# Changing a nanobody against a bacterial BRCT domain-containing protein

The target is a BRCT domain-containing protein from bacteria, and the sequence here may be just one domain of it.

Target: MRKAYLLVHSETLGSRDQVKAVLNRLPEVLTWRYDLPHSFYILSEADAGTLARRIREESGNKGRFIVTEIASNKYGWLTPESWYLINQKRTKPKS

Starting nanobody: QVQLVESGGGLVQAGGSLRLSCGASGTSGRFSYMGWYRQASGKQRELVASINSRGNTNYADSVKGRFTISRDNAKNTVYLQMNSLKPEDTAVYYCKAILDLDDIGFSYWGQGTQVTVSS

The site takes in a helix (target K20 and L23 to R25), the following loop (L26, P27, V29), a strand (L30 to R33), and the loop residues Y34, T91 and K94. The nanobody meets it largely through CDR3, which pairs backbone to backbone with the strand. Numbering is sequential along each chain, not by an antibody scheme.

All structures and binding effects here come from computation, not measurement. Each mutant is compared with the baseline, the best design up to that point.

## I98K

Which way does I98K move binding?

Downward, by prediction. In CDR3, binder I98 rests against target N24. The lysine mutant yields no reliable pose, so its contacts are unknown, but a positive charge may be unwelcome so near target K20 and R25.

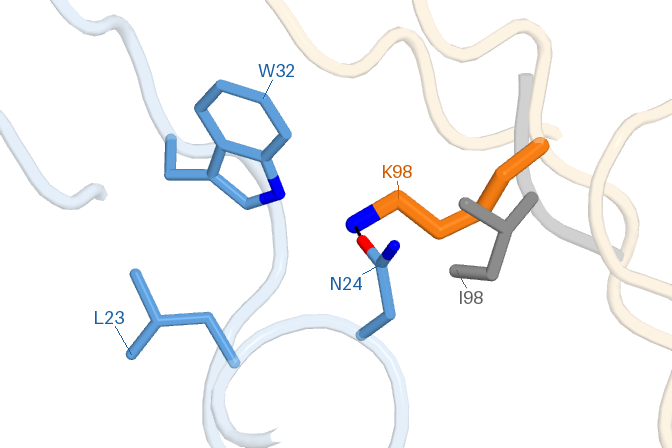
I98K near target L23, N24 and W32, with the old side chain gray, the new one orange and target residues blue. These views use one predicted model apiece and draw its polar contacts as dashes; the text goes by what most predictions agree on, which may be fewer bonds.

## D100Q

Is D100Q likely to gain or lose affinity?

It is predicted to gain. Binder D100, in CDR3, forms a salt bridge with target K20 and lies against W32. Glutamine hydrogen-bonds to K20 instead and packs against both residues, while binder D102 shifts from target R16 and K20 to Y34. The longer polar side chain may fit this gap better. D100Q joins the baseline.

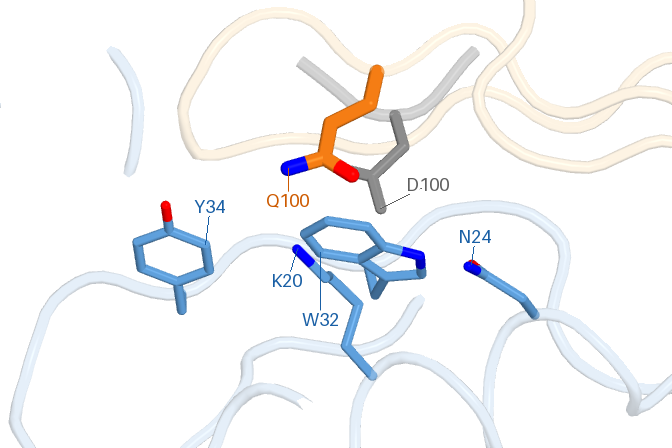
D100Q with target K20, N24, W32 and Y34.

## F106T

How does F106T rate as a change?

Highly beneficial, the prediction says. The ring of CDR3 residue F106 leans on target T91, whereas threonine only grazes L30, T31 and T91. Binder Q100 and D102 each give up a contact too, so the contacts do not explain the gain. Perhaps the ring hindered the loop's fit. F106T is carried forward.

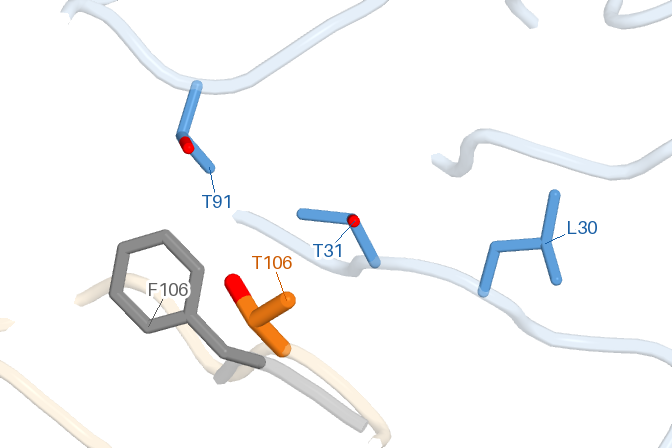
F106T with target L30, T31 and T91.

## Q100I

Is Q100I at least as good as the baseline?

No, it is expected to fall short. Both side chains pack against target W32, and new contacts appear elsewhere, including a salt bridge from binder D103 to target K20. A branched, nonpolar residue may simply be a poor neighbor for that lysine.

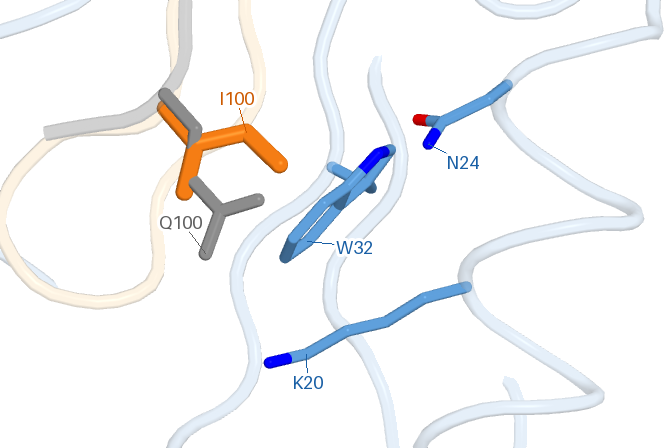
Q100I with target K20, N24 and W32.

## Y33D

With Y33D as the only difference, would binding stay the same?

No, modelled binding decreases. Binder Y33, in CDR1, covers N24 and R25 on the target helix. Aspartate still touches N24 and adds a hydrogen bond to it, but loses R25. One polar bond apparently cannot replace the ring's broad surface.

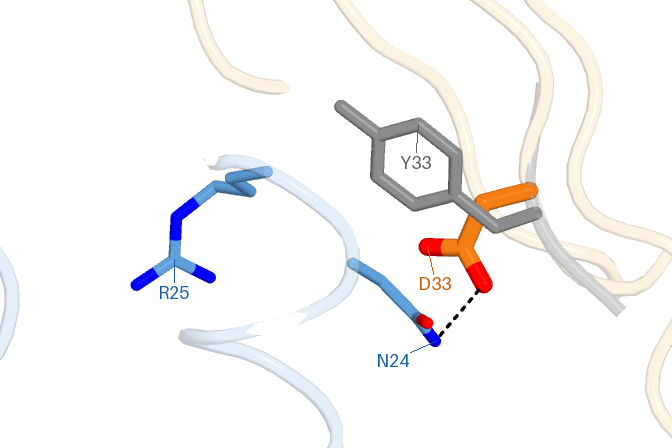
Y33D with target N24 and R25.

## G105W

Would ordering G105W give me a better binder?

No, a worse one is predicted. Binder G105, in CDR3, makes a backbone hydrogen bond with target W32. Tryptophan keeps it and packs against W32 and Y34. However, binder Q100 leaves W32, and binder D103 loses its backbone pairing and packing with Y34. The bulk seems to displace useful neighbors.

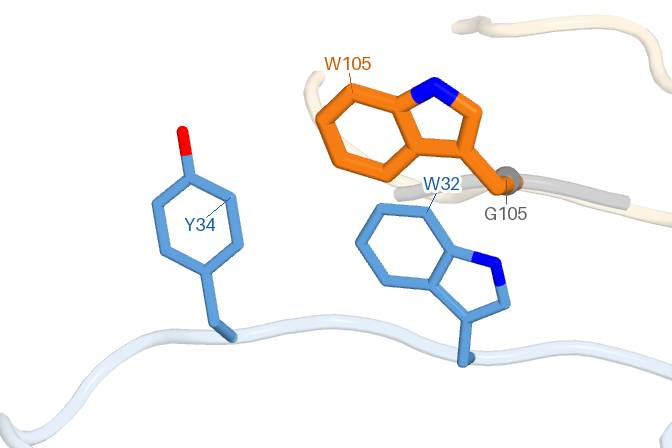
G105W with target W32 and Y34.

## Y33L

In which direction does Y33L take binding?

Sharply downward, in the model. Where the tyrosine covers target N24 and R25, leucine just brushes N24, and binder L47 also loses R25. New CDR3 bonds to target K20 and N24 do not compensate, suggesting that greasiness alone is not enough at this position.

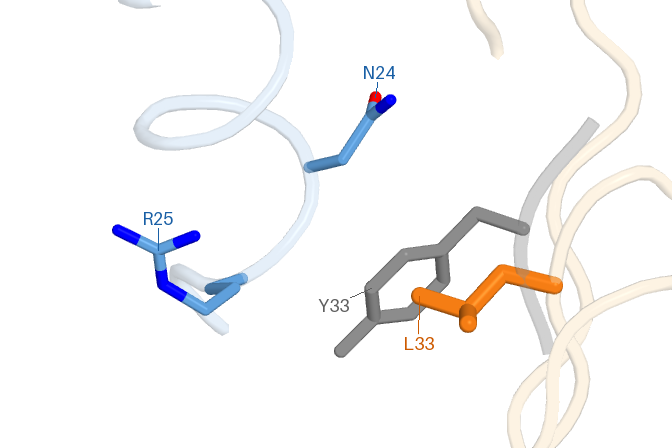
Y33L with target N24 and R25.

## G105T

Should G105T gain affinity or lose it?

A large loss is predicted. Glycine pairs with the backbone of target W32, but the threonine mutant has no dependable pose. A side chain that branches next to the backbone may not fit so close to the strand.

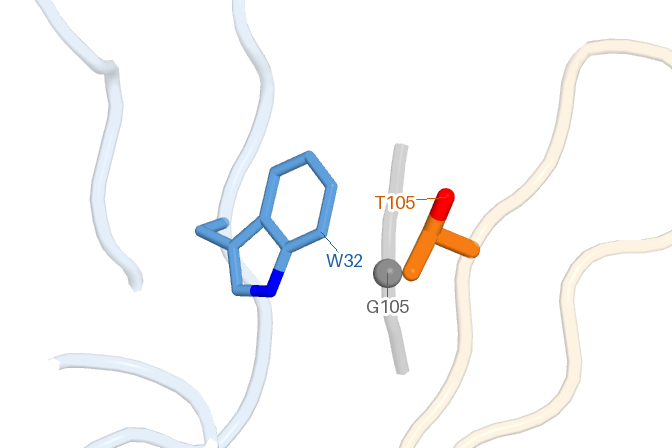
G105T laid onto the earlier design's pose, with target W32.

## G105K

Does G105K count as helpful or harmful?

Very harmful, by prediction. Again no trustworthy pose emerges, so the fate of the backbone bond to target W32 is unknown. Since uncharged replacements also fail, lack of room is a likelier common cause than charge.

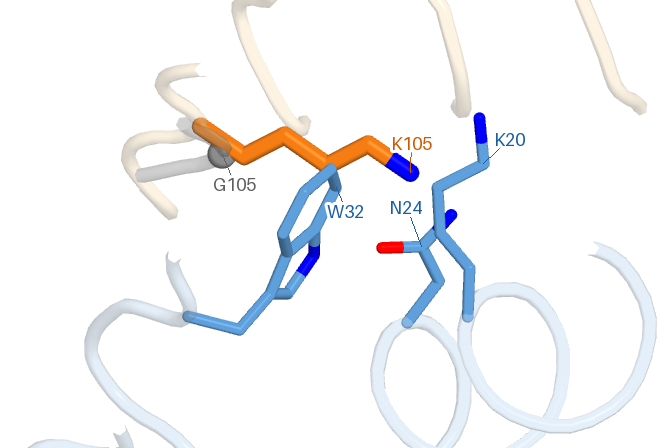
G105K laid onto the earlier design's pose, with target K20, N24 and W32.

## Y33K

Does Y33K clear the bar set by the baseline?

No, it is computed to fall far short. Lysine gives up the packing on target N24 and R25 and finds no lasting partner. Binder Y37, L47 and K96 also lose contacts with target R25 and L26, though CDR3 gains some hydrogen bonds. Losing the ring seems to loosen this whole patch, and repulsion from R25 may add to it.

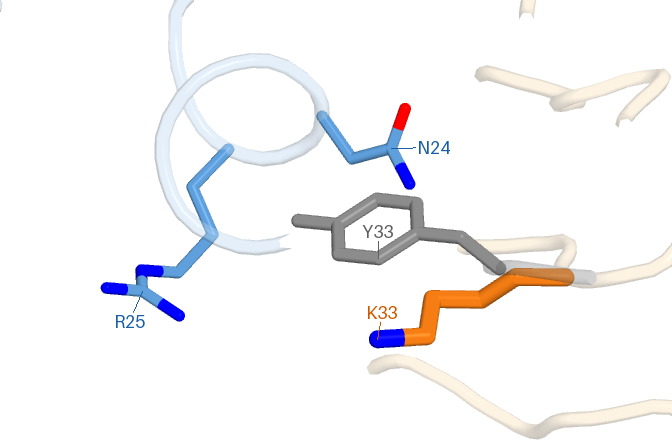
Y33K with target N24 and R25.

## I104T

If only I104T differed, would binding hold steady?

No, it is predicted to increase. In CDR3, binder I104 packs against target T31, R33 and T91. Threonine keeps only R33 but adds a hydrogen bond to it, and binder Y37 gains contact with target P27. A hydroxyl plausibly suits the arginine better than plain hydrocarbon does. I104T enters the baseline.

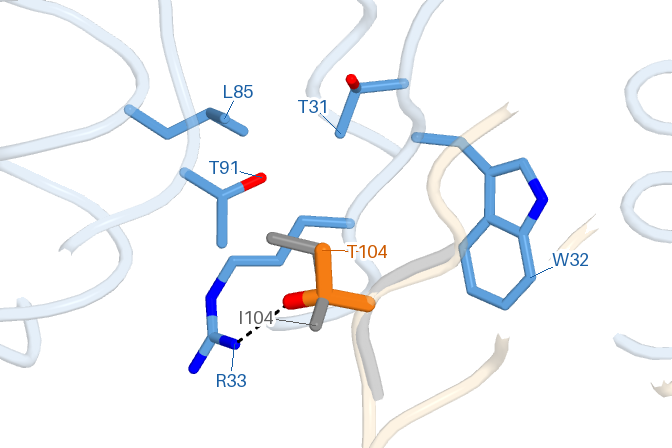
I104T with target T31, W32, R33, L85 and T91.

## Q100E

Would I get a better binder by ordering Q100E?

Yes, according to the prediction. In the baseline, binder Q100 only packs against target W32. Glutamate does the same and forms a salt bridge with target K20, while the backbone of binder D102 bonds to target R33. Glutamate appears to unite glutamine's reach with the original aspartate's charge, and it is kept.

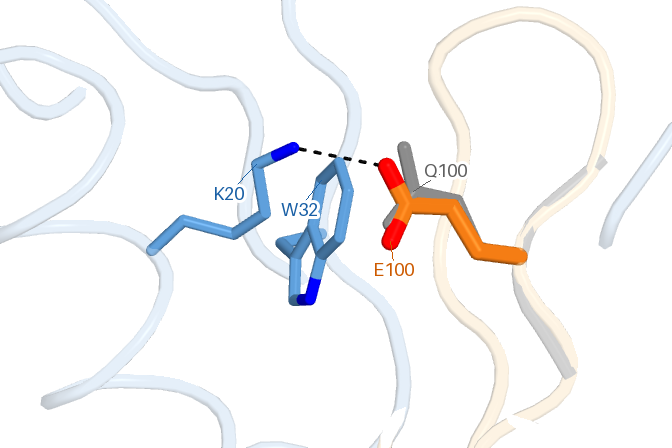
Q100E with target K20 and W32.

## T104A

Does T104A send binding up or down?

Down, as modelled. Alanine still touches target R33 but cannot make threonine's hydrogen bond, and a new bond from binder T106 to target T91 does not make up for it. With both isoleucine and alanine behind threonine, the hydroxyl looks like the useful feature.

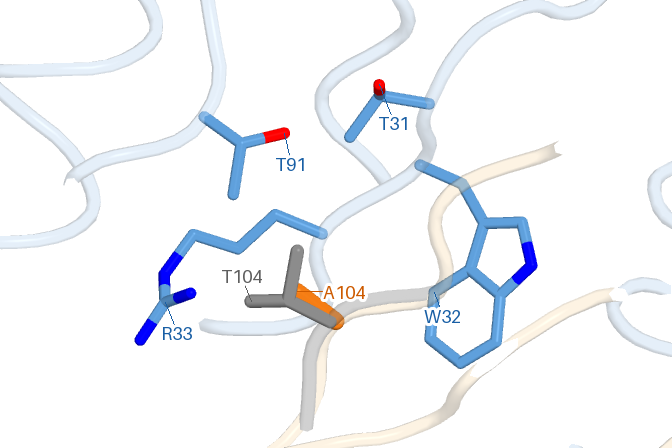
T104A with target T31, W32, R33 and T91.

## G105F

Is affinity likely to rise or fall with G105F?

It is expected to fall. Phenylalanine keeps the backbone bond to target W32 and packs against that residue. But binder E100 loses both K20 and W32, binder D103 loses its backbone pairing with target Y34, and binder D102 comes near the like charge of target E81. As with tryptophan, the ring seems to cost more than it adds.

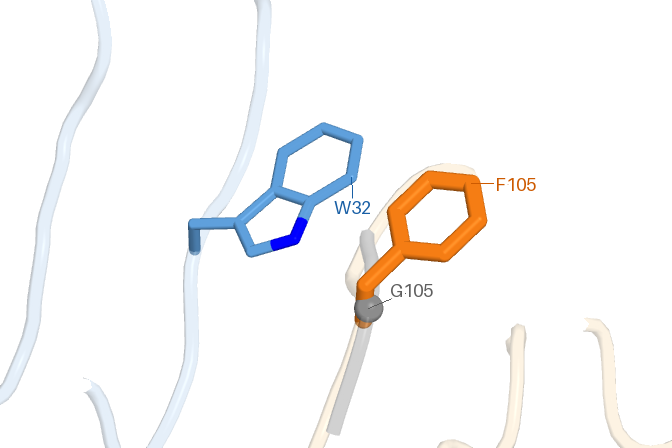
G105F with target W32.

## L101R

What rating does L101R earn?

Neutral, the model suggests. CDR3 residue L101 only skims target K94, and arginine makes no persistent contact, although binder D103 gains a hydrogen bond to target Y34. This side chain probably contributes little either way. The baseline keeps leucine.

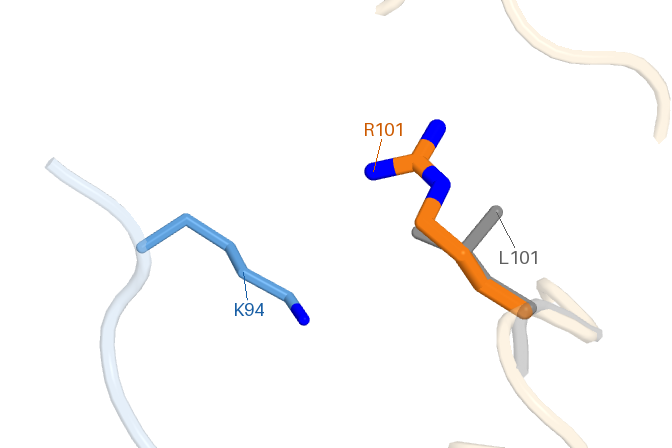
L101R with target K94.

## S107Y

Does S107Y at least match the baseline?

No, its predicted binding is far weaker. In CDR3, binder S107 hydrogen-bonds through its side chain to the backbone of target V29 and L30. Tyrosine keeps the main-chain pairing with L30, but its hydroxyl bonds to the backbone of L23 and N24 instead, and it packs against N24, V29, L30 and W32. Binder Y37 loses packing on target R25, and binder K96 its bond to target L26. The ring may wedge in at the expense of a close polar fit.

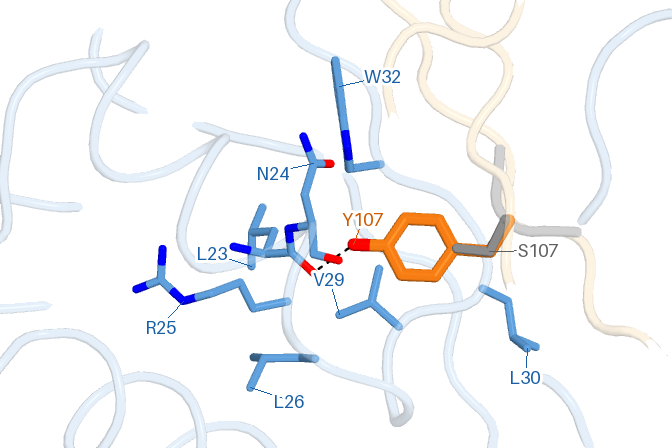
S107Y with target L23, N24, R25, L26, V29, L30 and W32.

## D100E/I104T/F106T

Which design comes out best?

The one carrying D100E/I104T/F106T, with position 100 reached by way of glutamine. It is predicted to bind far better than the start, and its modelled interface is a confident one.

Final nanobody: QVQLVESGGGLVQAGGSLRLSCGASGTSGRFSYMGWYRQASGKQRELVASINSRGNTNYADSVKGRFTISRDNAKNTVYLQMNSLKPEDTAVYYCKAILELDDTGTSYWGQGTQVTVSS

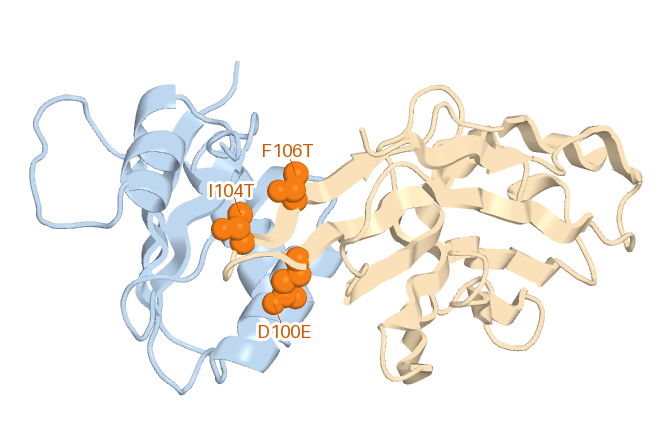
The final complex, with the target pale blue, the binder pale orange and the side chains changed from the start as orange spheres.

## What does this target want from a binder?

Along the target strand, the predictions favor close backbone pairing: binder D103 with Y34, G105 with W32, and S107 with L30. Glycine beats every replacement tried at binder position 105, and small serine beats tyrosine at 107. Threonine is much preferred to phenylalanine at 106, for reasons the contacts leave open.

For the target's basic residues, they favor polar partners of the right reach: glutamate at binder position 100 for K20 and threonine at 104 for R33. Binder D102 also pairs with target K94, though it was never varied, and position 101 appears tolerant.

Over target N24 and R25, they favor the tyrosine ring at binder position 33, with I98 also against N24. Binder Y37, L47, K96 and W109, all untested, complete the patch from N24 to P27.

They disfavor lysine at binder positions 33 and 98, giving up the ring at 33, nonpolar replacements at 100 and 104, and bulk at 105 to 107, even where a larger side chain touches more of the target.